The binder covers a long, winding surface on a bacterial Suppressor of fused domain protein: a nonpolar patch beside an acidic helix, a hydrophobic pocket, an aromatic stretch and the exposed edge of a sheet.

The target sequence: MPTATDDNKQIAKYAAPILGINPSARRYWDDDRKNSIDVFSVDDPTHANIKFYGTIGVSDTPLKINNEPQSFRLELVSGADKKYSEAPNILSTCGFYITKDEWECRPGTVFKRMVEMYYPEKQMKHIYFTSPFPWQDKLKPLELETKKVVWLLAVPISDNELNYKMEKGDQALEELFEENEIDVFDLDRKSTI

The starting minibinder, 63 residues long: MSALAAFGGDLRELARNSGRSPVRRLFDAAAGPPNPKTSDRDPETDPKARNPKKQKVEPIPFP

Predicted complex (target, then binder):
Amino acid sequence: MPTATDDNKQIAKYAAPILGINPSARRYWDDDRKNSIDVFSVDDPTHANIKFYGTIGVSDTPLKINNEPQSFRLELVSGADKKYSEAPNILSTCGFYITKDEWECRPGTVFKRMVEMYYPEKQMKHIYFTSPFPWQDKLKPLELETKKVVWLLAVPISDNELNYKMEKGDQALEELFEENEIDVFDLDRKSTI
Amino acid sequence: MSALAAFGGDLRELARNSGRSPVRRLFDAAAGPPNPKTSDRDPETDPKARNPKKQKVEPIPFP
């Protein structure tokens, strides 16, 4: 099974203890049941209701940027209150658009409607990708024998925040996040604008 | 208190300057600066897009 390789064991053993404690994992199958992405889950040791999630297997597929395969590959991380049971499914869905549809994904990329797909009532609608800054000095790129793996953080954003990013750019959006001290792990956070 | 606040201010301040982050620099070095016209993706307008909302999910042993 391609998602259960020695590489995937190394990825999980590297990332999970950086993100938290008490690791577990679930396999997410795409709609044809021929491809899967695993998502590990850990507990935040300082906030009992918060879980952090990481993909295992997005890096089995080359990452294309400007339609060119890159020399490094991607895994994704996120977090949410454990009551948001679809949060890891949002992350695996983002992963499938990368592995099956070859969507470009880099800091600043937005995958539209990824939150809305599972939580249509929420103000947070989309996923914005950025540096994994909550773990920045620990969750560094991983050099495996076969590949280099880089992590990105998936951040829920609203329609207004997406429009702001399109008008003013990524850096302006991230400055707005900092000024408003947003909680990137809160699917019910208020929009900054 | 949010989960973000639990990681400490200094690390968050460094991460919030993401235009200077090592990860963002890695991508820019490999692929050039981002193209704002092509960076955003929408399942409704991408002709290859599919809907994975009926995913099967199963627990597995942690690897």

Every structure and every shift in binding described here comes from computation, and none has been measured. Each candidate alters the parent, the best design so far. Changed residues always belong to the binder, and the partners they touch belong to the target.

## Candidate 1

What follows from L14H with F27E, when L14 rests against target Q136 and F27 sits among L63, I65, F72, R106, P107 and L152?

Predicted binding is greatly reduced, and the binder can no longer be placed reliably. Burying a charge in a greasy pocket is the likely cause, though L14H may contribute.

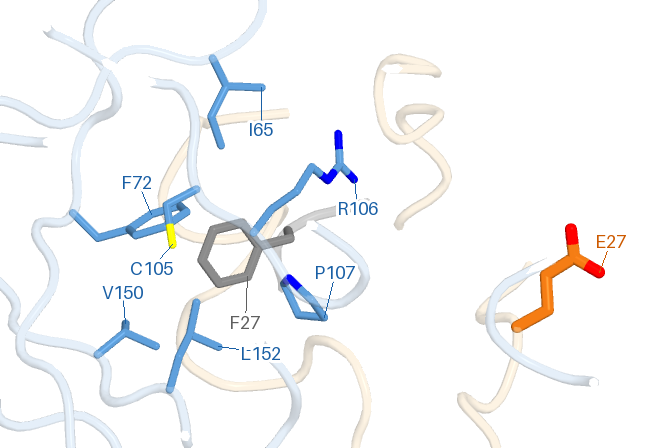
F27E laid onto the parent's pose near target I65, F72 and L152, with the old side chain gray, the new one orange and target residues blue. Each close-up shows one of several predicted models, with close polar atoms joined by dashes; the text counts only contacts that most of the models share.

## Candidate 2

Suppose F27E comes with R50G instead, removing an arginine that touches target Y97 and K100 and pairs with D101. What then?

This candidate falls far behind in the prediction, again with no trustworthy pose. Suspicion falls on the shared F27E, although neither pair isolates it.

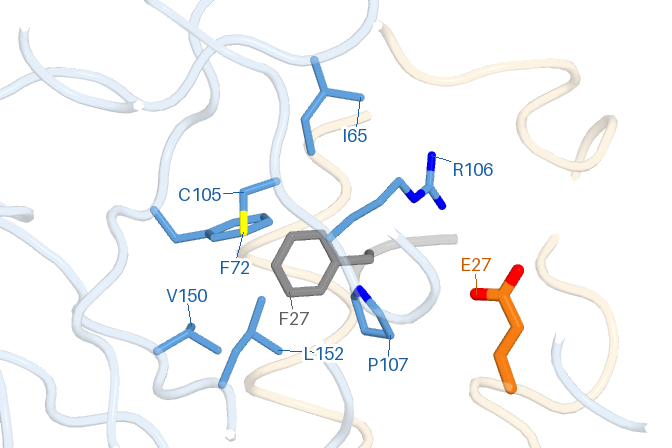
F27E superposed on the parent's pose, among target F72, P107 and V150.

## Candidate 3

Binder F7, in the first helix, lies against target P134, while loop residue P33 grazes R106. How do F7V and P33Y fare?

Predicted binding is essentially unchanged, so the parent stays. V7 finds target F52, and Y33 hydrogen-bonds to N66. Both changes may be tolerated, or their effects may cancel.

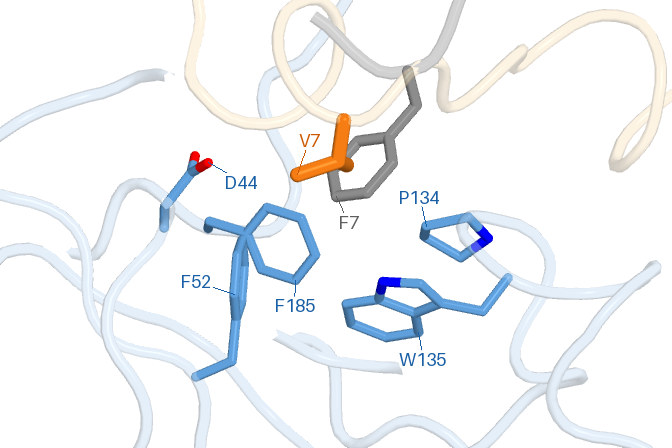
F7V beside target F52, P134 and F185.

## Candidate 4

What about E13D, R16V and K48L? In the second helix, R16 leans on target E178 and E13 only brushes it, while loop residue K48 skims D101.

The prediction comes out about level, and nothing is kept. D13 and V16 offer little contact, while L48 settles against target D101. These positions seem peripheral.

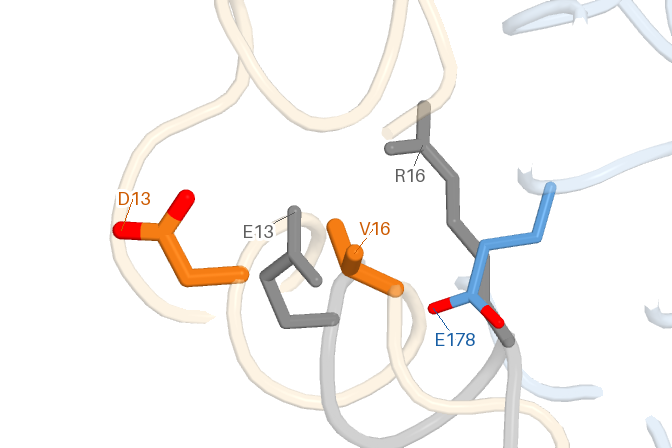
R16V and E13D near target E178, with the parent laid onto the new pose.

## Candidate 5

In the same helix, A15 touches target F133 and S18 hydrogen-bonds to E174. What do A15L and S18A do?

Predicted binding is improved, and both changes enter the parent. L15 reaches target F133, F177, E178, E181 and I182, while A18 meets F133 and bonds through its backbone to S131. Together they probably cover the nonpolar patch more fully.

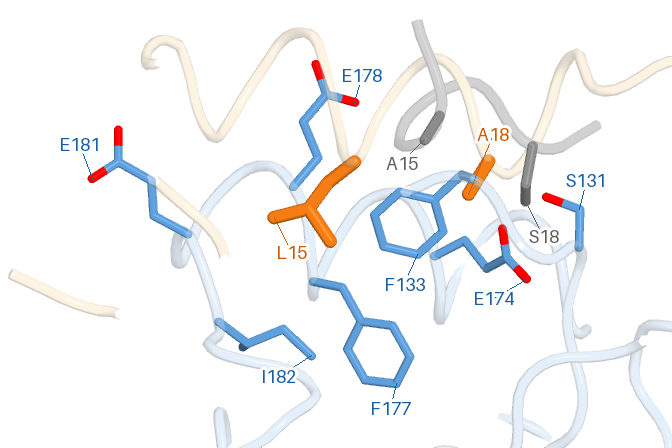
A15L and S18A near target F133, F177 and I182, with the parent laid onto the new pose.

## Candidate 6

How does F27S fare alone, putting a small polar group where the ring meets target I65, F72 and L152?

It comes out far behind in the prediction, with no dependable pose. Serine is uncharged, so losing the ring's hydrophobic bulk appears sufficient to undo the interface.

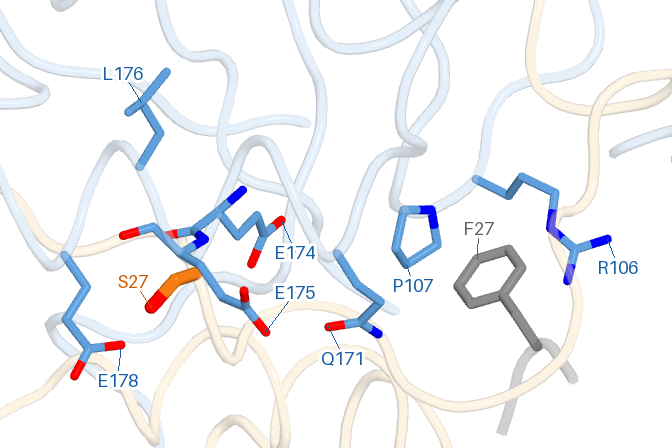
F27S laid onto the parent's pose, with target R106, P107 and E174.

## Candidate 7

The backbone of binder G32 bonds to target R106, and P52 nestles against M117 and Y118. What comes of the loop changes G32Y and P52L?

Predicted binding drops sharply. Y32 loses the backbone bond, and L52 shifts to target F96 and Y97. Glycine permits unusual turns and proline restricts the backbone, so either replacement could distort the chain's path.

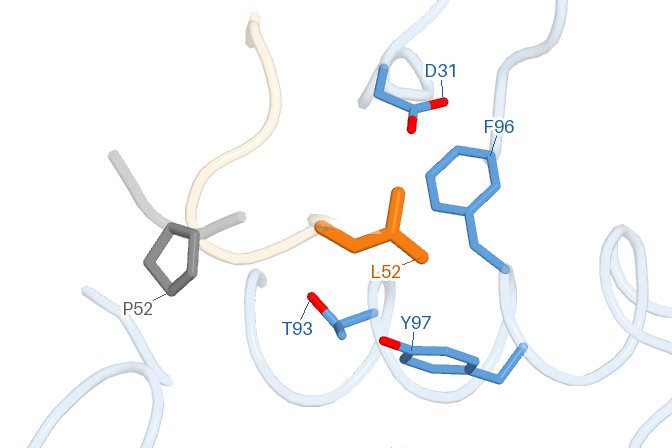
P52L near target F96 and Y97, with the parent laid onto the new pose.

## Candidate 8

Binder R24 forms salt bridges with target D170 and E174, D42 forms one with R113, and E58 pairs its backbone with R27. Where do R24E, D42F and E58A lead?

They leave the candidate far behind in the prediction. Those bridges vanish and E24 faces the like charge of target E174, while A58 keeps the strand pairing. Repulsion is a plausible cause, but the three changes cannot be separated.

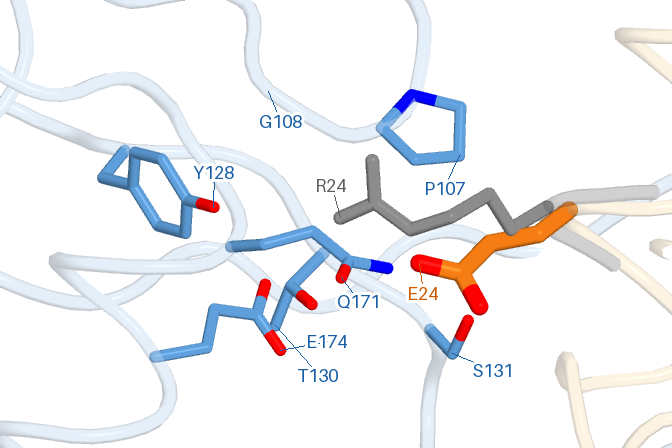
R24E beside target P107, Q171 and E174.

## Candidate 9

Do S39Q and K54H matter, given that S39 hydrogen-bonds to target K165 and K54 hardly reaches D31 and R33?

Predicted binding stays about the same, and the parent stands. Q39 keeps that bond and adds one to the backbone of target G108, while H54 has no lasting partner. An exposed hydrogen bond may merely replace one with water.

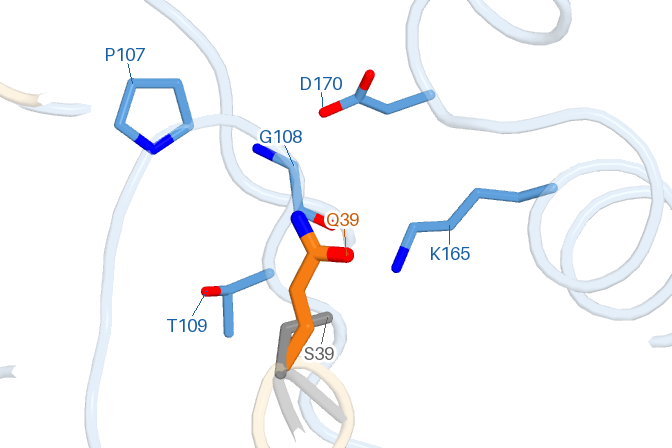
S39Q beside target G108 and K165.

## Candidate 10

Loop residue D40 bonds to the backbone of target V110 and pairs with K165. What happens with D40W?

The candidate comes out ahead in the prediction and becomes the parent. W40 lies against target V110, K112 and M166. Covering their nonpolar portions apparently outweighs the lost polar bonds.

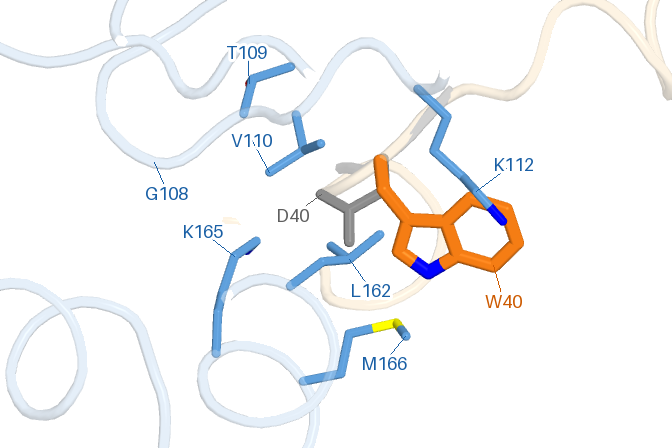
D40W among target V110, K112, K165 and M166.

## Candidate 11

Binder S2 hydrogen-bonds to target D183, while S39 and E58 make backbone bonds to V110 and R27, respectively. How do S2T, S39K and E58R compare?

Predicted binding is reduced. The backbone bonds survive, but T2 loses its hydrogen bond. That loss, or added positive charge near target K165 and R27, might be responsible.

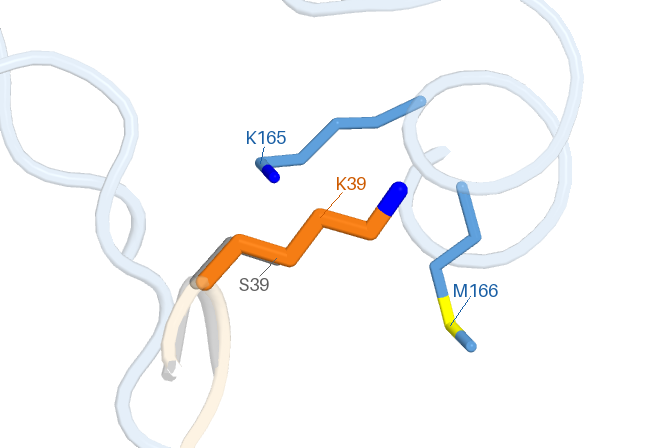
S39K near target K165 and M166.

## Candidate 12

What should we expect from A18R and N35I, when A18 sits against target F133 and bonds to S131, and N35 just brushes N66?

There is a large reduction in predicted binding. R18 gains salt bridges to target E174 and E178, and I35 touches R106, G108 and T109, yet binder positions 4 and 18 both lose F133. Arginine may be too bulky for this snug patch, though N35I could share the blame.

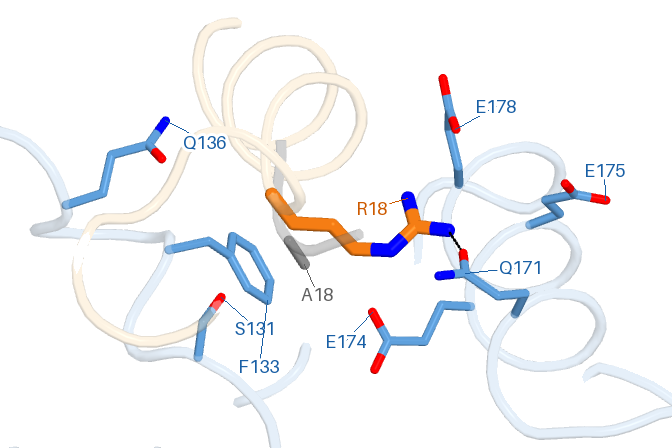
A18R among target F133, E174 and E178.

## Candidate 13

Binder S39 pairs its backbone with target V110, and Q55 lightly touches several residues, including S92, T93 and Y118. What is the effect of S39I and Q55L?

The pair comes out behind in the prediction. I39 retains the backbone bond and L55 rests on target S92 and F96, so the contacts offer no clear explanation.

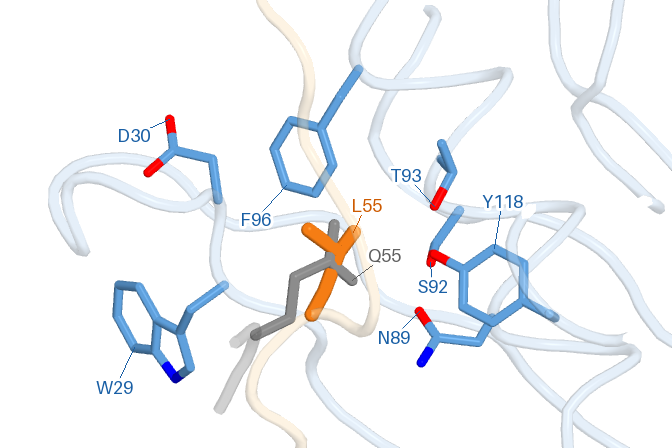
Q55L near target S92, T93, F96 and Y118.

## Candidate 14

Binder G19 bonds through its backbone to target E174, A30 touches F72, and E44 lies against R113. Which way do G19R, A30S and E44A move things?

Predicted binding is improved, and all three are carried forward. R19 stretches along target Q171, E174 and E175 and pairs with E178, S30 hydrogen-bonds to Q70, and A44 nearly lets go of R113. Matching the acidic helix with a positive charge is an attractive explanation, but R19 is not tested alone.

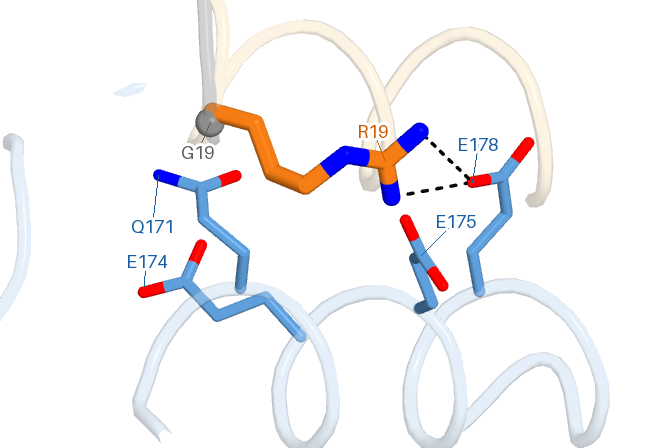
G19R beside target Q171, E174, E175 and E178.

## Candidate 15

Loop residue R50 now touches target D31, F96 and Y97 and forms salt bridges with D30 and D101. What does R50W bring?

Predicted binding is much reduced. W50 keeps similar neighbours and hydrogen-bonds to target D101, but both bridges are gone. This site seems to need charge more than bulk.

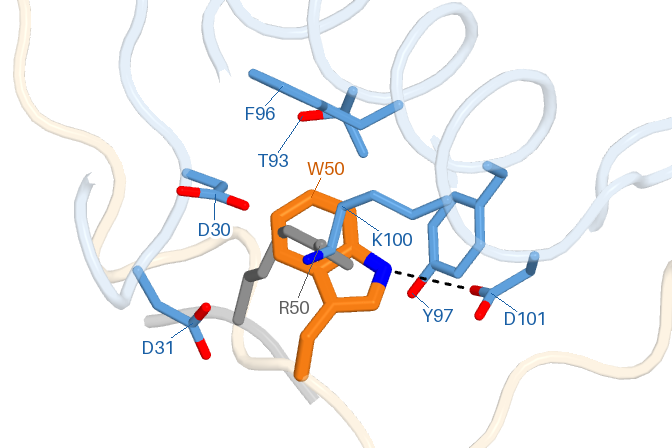
R50W among target D30, Y97 and D101, with the parent laid onto the new pose.

## Candidate 16

In the third helix, D28 forms a salt bridge with target R106. How does the design respond to D28L?

Predicted binding is about unchanged, and the parent is retained. L28 scarcely reaches target R106, suggesting that this bridge contributes little.

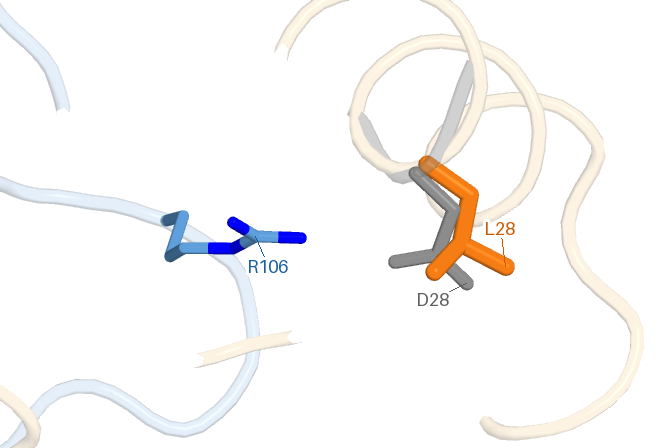
D28L beside target R106.

## What the predictions favor

The best design is candidate 14, which carries A15L, S18A, G19R, A30S, D40W and E44A and comes out far ahead of the start in the prediction.

Its sequence: MSALAAFGGDLRELLRNARRSPVRRLFDASAGPPNPKTSWRDPATDPKARNPKKQKVEPIPFP

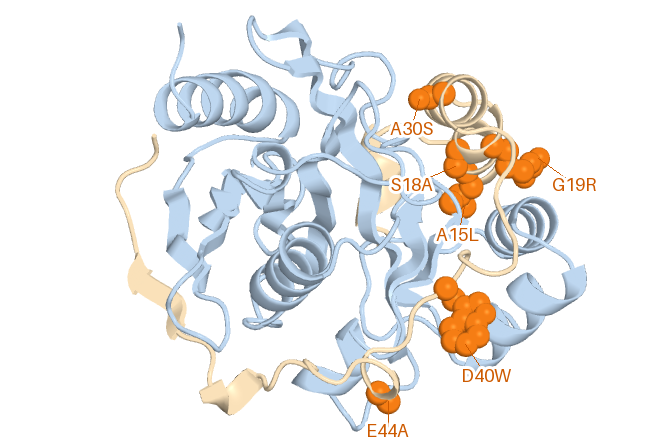
The final complex, with the target pale blue, the binder pale orange and side chains that differ from the start as orange spheres.

The clearest predicted preferences come from single changes: a hydrophobic ring at binder position 27 in the pocket around target F72, arginine at 50 between target D30 and D101, and tryptophan at 40 over target V110 and M166.

With less certainty, the predictions favor leucine at binder position 15 with a small residue at 18 against target F133, and arginines at 19 and 24 facing the acidic helix. They also favor keeping the binder's G32 and P52.

They disfavor polar residues in the pocket and probably negative charge facing target E174. Extra salt bridges are no guarantee of better predicted binding, particularly when nonpolar packing is lost along the way.